# Substitutions in a nanobody designed against a PaaI family thioesterase

The target was a PaaI family thioesterase from Gammaproteobacteria, possibly a single domain of the protein. Its site consisted mostly of β-strands, with aromatic side chains alongside small alanine and glycine residues.

Target sequence: MVFEQGKTGIGSTEKLFDMFFTHVGTHRDLGLTLQNIEGDIAKIHLPFQSKHADSIENGSLHTTAIATAIDSACGCAVMLHLGKPAAIATVNLRIDYMRKPEPGRGLVIEASCYQYAEDFIYVGAAAYQVNSKIMCCNAVGIFKSDTPGPVLGMEIT

Starting nanobody (VHH) sequence: EVQLVESGGGVVQPGRSLRLSCAASGFLFFIASMHWVRQAPGKGLEWIGNIKLGGTTDYNPSLKSLVTISRDDSTNTLYLQMNSLRAEDTAIYYCAREKPQRGGSTEYKFDYWGKGTLVTVSS

The two are predicted to dock like this:
Amino acid sequence: MVFEQGKTGIGSTEKLFDMFFTHVGTHRDLGLTLQNIEGDIAKIHLPFQSKHADSIENGSLHTTAIATAIDSACGCAVMLHLGKPAAIATVNLRIDYMRKPEPGRGLVIEASCYQYAEDFIYVGAAAYQVNSKIMCCNAVGIFKSDTPGPVLGMEIT
Amino acid sequence: EVQLVESGGGVVQPGRSLRLSCAASGFLFFIASMHWVRQAPGKGLEWIGNIKLGGTTDYNPSLKSLVTISRDDSTNTLYLQMNSLRAEDTAIYYCAREKPQRGGSTEYKFDYWGKGTLVTVSS
């Protein structure tokens, strides 16, 4: 079976992600925004901020900020795959830090689902320097949909 | 936009080897299951094999001893190595991306194809 991603509610998908980035405090602190959606790829911008740098001067984005942004981008890819809001939990996430971002440079994280079984969804992501095709990180992870907890960072009773 | 561009085809003598390339763009290549398929003149499509995330391969049993599929995720390139080429290996060779689907499926579906590269095995 093939999921029809974004076909029904394409405009609501973008509103869904806007709500996700508006209502989750970690996303606001990192400054995460949806850059765009291209097919089954969610593209998330992680801007550079000196508070998230690995050094006071000429610092690069710290791996903790990058990891959080990747996890969030993967969550967006899961919701894109499902075509609806859902409570999503990270089962695992493996990140390969292959190249340090240039000092002061933000990242665009591209995330996409590649396999699924029941409510487990397999997601991959890559982080690229803004205005570049140089991949700094890649990641694979497993996410569980329809878990207890907040949807879009909000309690749903 | 997803694009798949094959290259490396041409005229080659029987018994020789040839490596085909498929340049991919517009998607996360490293997570995709990628396939090679060929079509001989006047014939239907023949599946050659695939390569999945992590490098696991599967092959058409009739071709397994003659072909090797590999990938370079740093350059978004899929490869097909063919050895001991025969006249019957003359075909248009396509790379194709497997459509994401439920695990355990017994049939492959492809959502994007390249335009193909012609290999002619002739003396």

Numbering is sequential along each chain and follows no antibody scheme. All structures and changes in binding described here were predicted by computation; none was measured.

Initially, the binder's CDR1 loop placed L28 against target E110 and A111, F30 against target A125 and N138, and I31 against target S112, Y114 and G124. Its CDR2 met target Y114 and V140, and its CDR3 met target Y114 and Y116. Each mutant was made from, and compared with, the best design so far, called the working design.

1. I to Y at position 31 was predicted to be highly unfavorable for binding. The isoleucine had rested against target S112, Y114 and G124, whereas the mutant could not be placed reliably on the target. The larger ring may not have fitted, and I31 was retained.

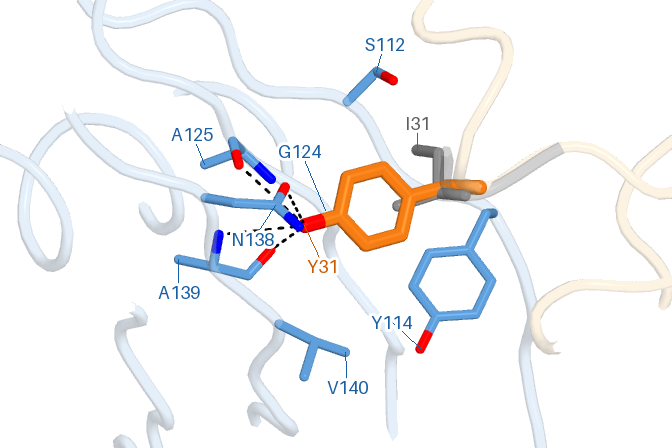
I to Y at position 31, with the old side chain gray, the new one orange and target residues, including S112, Y114 and G124, blue. Each close-up shows one of several predicted models, with close polar atoms joined by dashes; the description keeps to bonds found in a majority of the models.

2. With G to R at position 26, the binder was expected to bind about as strongly. Both residues only grazed target I41 from this CDR1 position, and the glycine was kept.

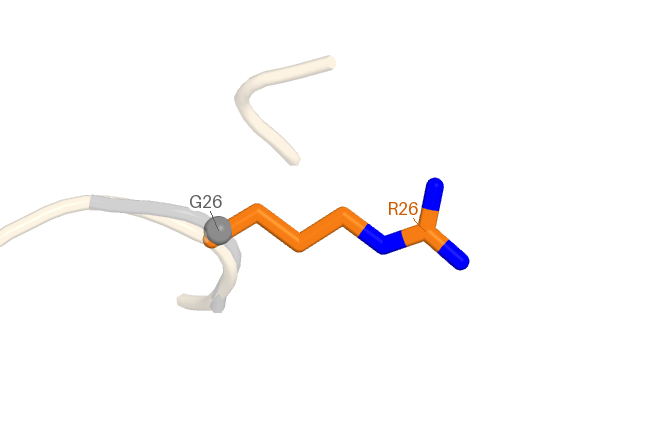
G to R at position 26, with no target residue close enough to be drawn.

3. Predicted binding with R to K at position 102 stayed roughly level. In CDR3, lysine lay against target Y116 as arginine had, suggesting that either long, positively charged side chain could serve. R102 remained.

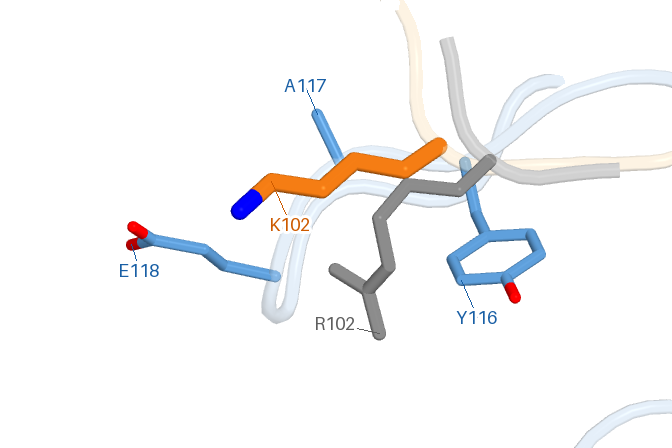
R to K at position 102, with target Y116, A117 and E118.

4. G to V at position 103 was computed to be favorable. This CDR3 glycine had offered only a backbone hydrogen bond to the backbone of target Y116. Valine preserved it and added packing against target Q115, A117 and Y122, probably covering surface that glycine had left open. The mutant became the working design.

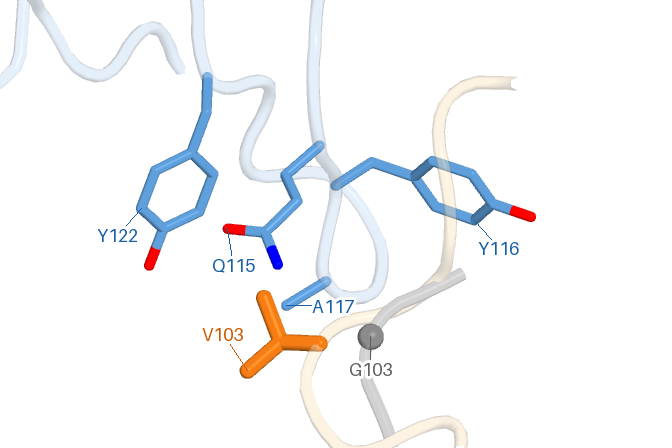
G to V at position 103, with target Q115, Y116, A117 and Y122.

5. Given G to Y at position 26, the binder was predicted to hold the target about equally well. Tyrosine, like glycine and arginine, merely brushed target I41, so the position appeared peripheral. The substitution was not adopted.

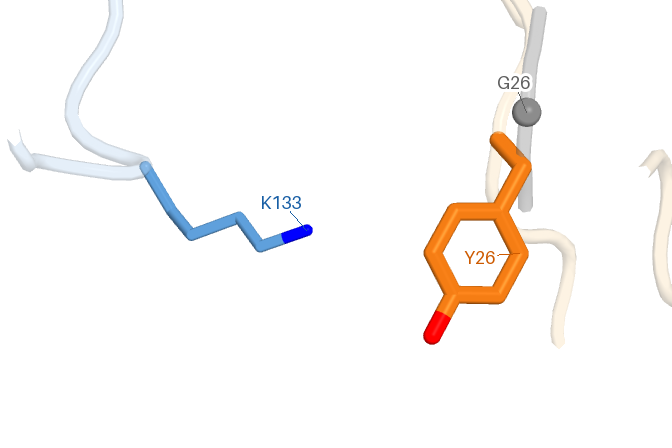
G to Y at position 26, with target K133.

6. Modelled binding with Q to Y at position 101 went down. In the working design, this CDR3 glutamine shared a backbone-to-backbone hydrogen bond with target Y116. Tyrosine lost the bond and only skimmed target Y114, Q115 and Y116, perhaps because its ring displaced the loop. Q101 was retained.

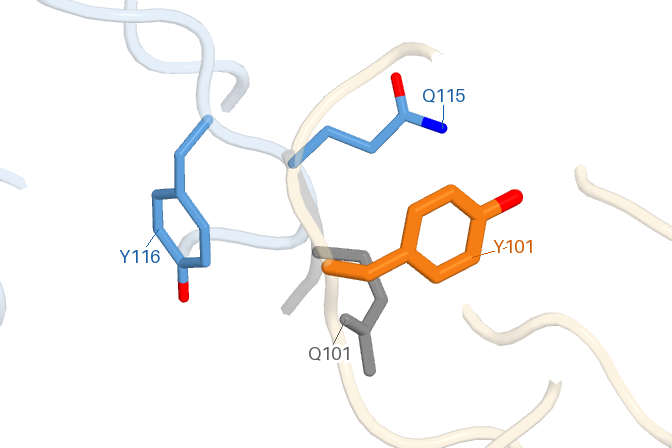
Q to Y at position 101, with target Q115 and Y116.

7. Q to R at position 101 had essentially no predicted effect. The backbone bond to target Y116 survived, suggesting that a flexible polar side chain was easier to accommodate than a ring. The working design was unchanged.

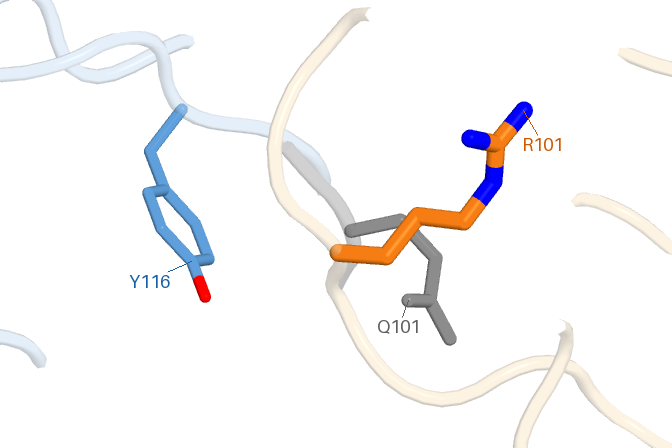
Q to R at position 101, with target Y116.

8. With P to E at position 100, the binder was expected to bind about as tightly as before. The CDR3 proline had contacted target Y114, while glutamate lay against target H81, C113, Y114 and Y116 and hydrogen-bonded to H81. The cost of partly burying a charge may have offset these gains, and the substitution was set aside.

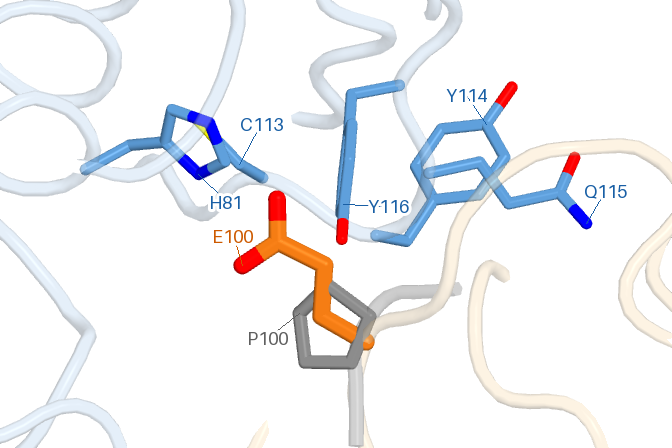
P to E at position 100, with target H81, C113, Y114 and Y116.

9. Predicted binding with R to I at position 102 fell. Isoleucine scarcely reached target Y116, although binder P100 gained contact with that ring. Since lysine had been tolerated, length, positive charge or both probably mattered here. R102 was kept.

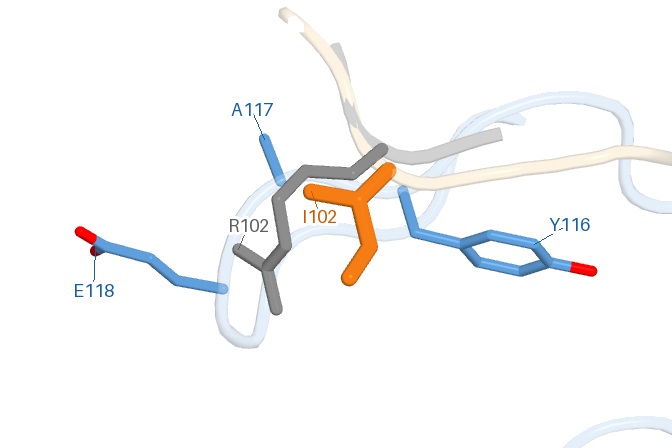
R to I at position 102, with target Y116, A117 and E118.

10. F to V at position 30 was computed to be strongly unfavorable. Phenylalanine had covered target A125 and N138, and the mutant yielded no dependable bound arrangement. Valine was possibly too short to span that patch, and F30 stayed.

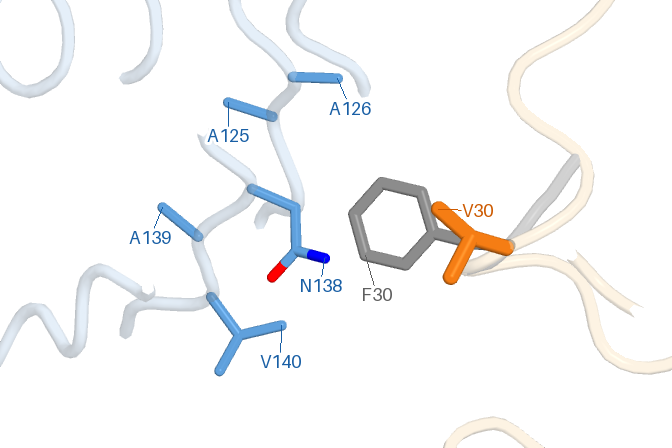
F to V at position 30, with target A125, N138 and V140.

11. Carrying P to V at position 100, the binder was predicted to bind more strongly. Valine maintained contact with target Y114 and also reached Y116. Unlike glutamate, it met both rings without bringing a charge, which may explain the difference. This mutant became the working design.

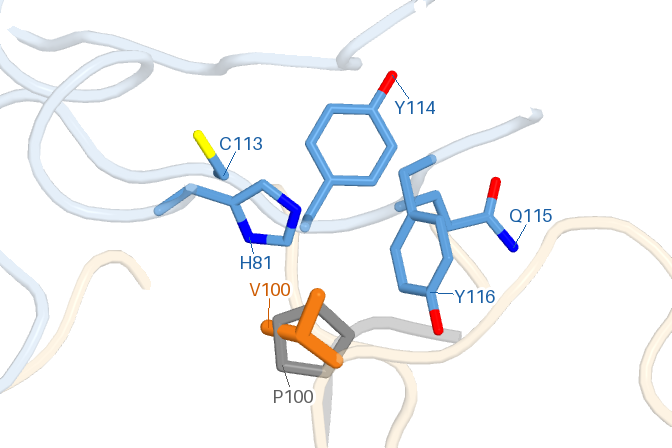
P to V at position 100, with target H81, Y114 and Y116.

12. Modelled binding with S to D at position 105 hardly moved. Neither residue made lasting contact with the target from this part of CDR3, and the serine was retained.

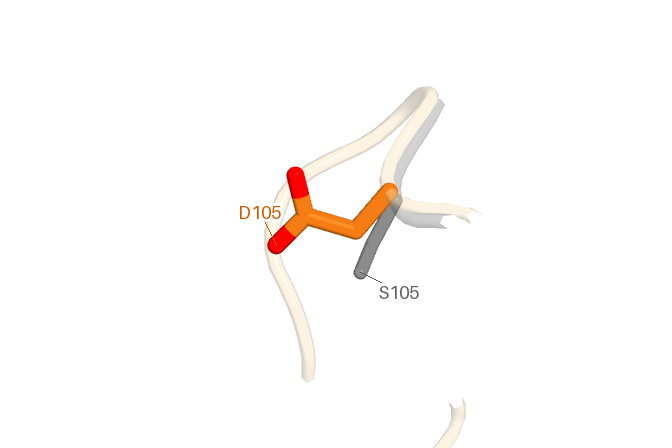
S to D at position 105, with no target residue near enough to show.

13. Q to F at position 101 was predicted to be very unfavorable. Phenylalanine kept the backbone bond to target Y116 and added contact with target Q115, but binder V103 lost its contact with target Y122. Together with the tyrosine mutant, this suggested that a ring here disturbed the seating of CDR3. Q101 remained.

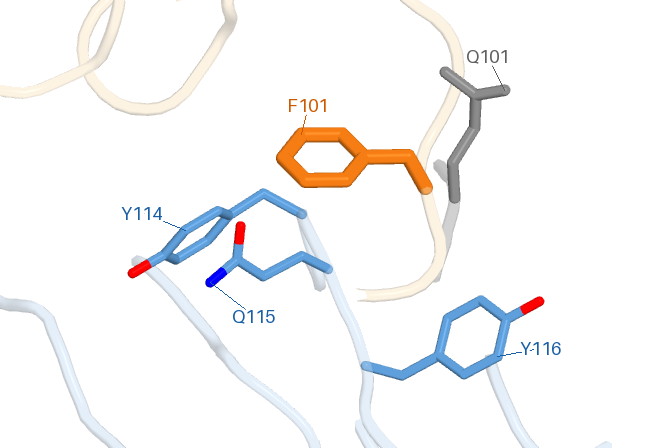
Q to F at position 101, with target Y114, Q115 and Y116.

14. With L to F at position 28, the binder was expected to bind far less strongly. Leucine had nestled against target E110, A111 and A125, whereas the mutant's placement was uncertain. The rigid ring may have been too bulky, and L28 was kept.

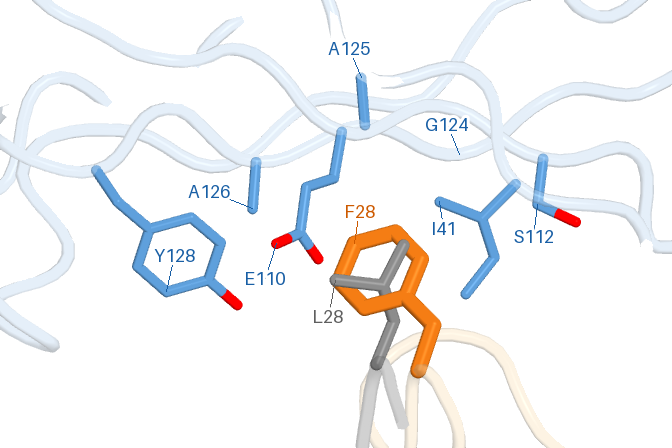
L to F at position 28, with target E110, A125 and Y128.

15. Predicted binding with E to Q at position 98 went up. The substitution removed a negative charge from CDR3, but neither residue touched the target consistently, so the contacts did not explain the gain. The mutant was carried forward as the working design.

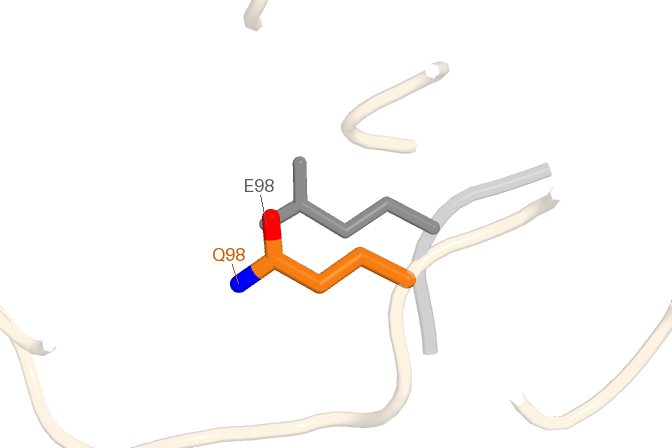
E to Q at position 98, with no target residue close enough to appear.

16. L to V at position 53 was computed to be unfavorable. The CDR2 leucine had bridged target Y114 and V140, while valine, one carbon shorter, met only Y114. The lost hydrophobic contact was the likely cause, and L53 stayed.

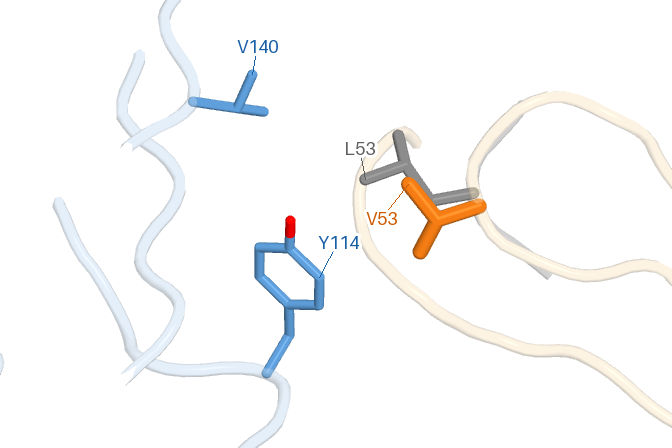
L to V at position 53, with target Y114 and V140.

17. Given L to S at position 28, the binder was predicted to bind much more weakly. Leucine's packing against target E110 and A111 gave way to glancing contact with E110, A125 and A126. Binder I31 lost target S112, and binder V103 lost target Y122. Binder E1 gained a backbone hydrogen bond to target E38, and binder F30 reached target V140. These scattered changes suggested that the nanobody had shifted without its hydrophobic anchor. L28 was retained.

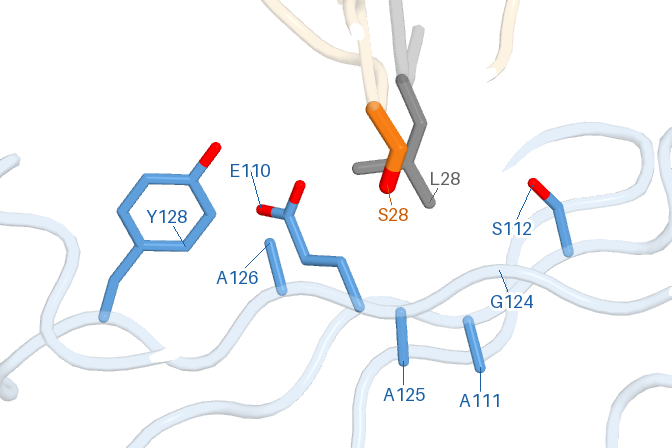
L to S at position 28, with target E110, A111, A125 and A126.

18. Modelled binding with K to W at position 109 declined. Neither residue at this CDR3 position held a stable contact with the target, leaving the loss unexplained. The working design kept K109.

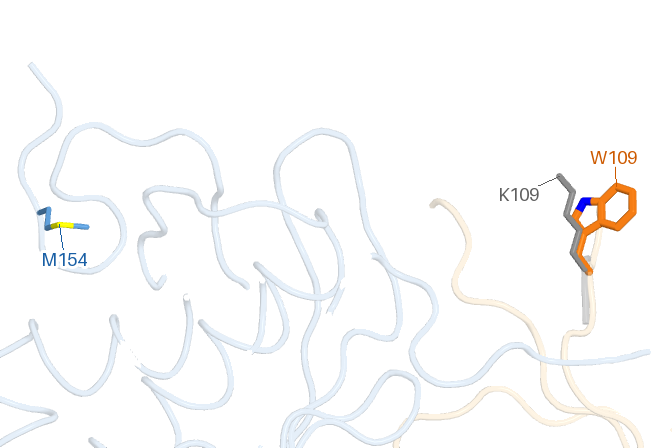
K to W at position 109, with target M154.

The best design overall combined G to V at position 103, P to V at position 100 and E to Q at position 98. It was predicted to bind far better than the starting nanobody, and its interface was modelled with confidence.

Final sequence: EVQLVESGGGVVQPGRSLRLSCAASGFLFFIASMHWVRQAPGKGLEWIGNIKLGGTTDYNPSLKSLVTISRDDSTNTLYLQMNSLRAEDTAIYYCARQKVQRVGSTEYKFDYWGKGTLVTVSS

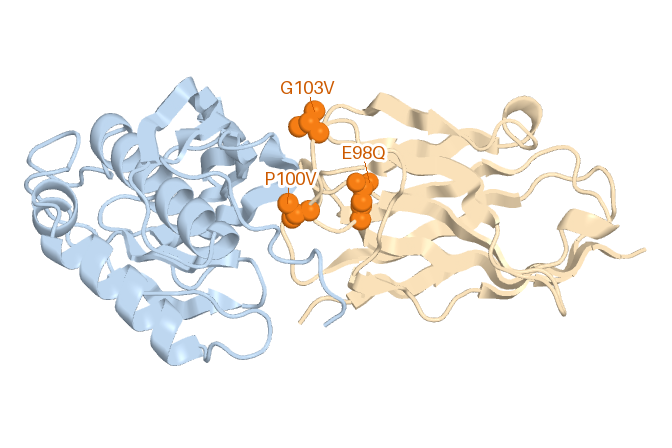
The final complex, with the target pale blue, the binder pale orange and the side chains that differ from the start as orange spheres.

Against this target, the predictions favored hydrophobic side chains of closely matched size on the strands. Binder L28 sat against target E110 and A111, binder F30 against A125 and N138, binder I31 against S112, Y114 and G124, and binder L53 across Y114 and V140. They argued against aromatic replacements at 28 or 31, serine at 28, and shortening to valine at 30 or 53.

In CDR3, the predictions favored backbone hydrogen bonds from binder positions 101 and 103 to target Y116, with compact, nonpolar valines at 100 and 103 covering target Y114 to A117 and Y122. Position 101 suited a flexible polar side chain and position 102 a long basic one. The final model also paired binder R102 with target E118 and binder R97 with target D40 in salt bridges, whose contributions were not isolated. Away from direct contact, glutamine was preferred to glutamate at 98, and the substitutions at 26 and 105 made little difference. The CDR3 choices to avoid, on these predictions, were aromatic rings at 101, isoleucine at 102 and tryptophan at 109.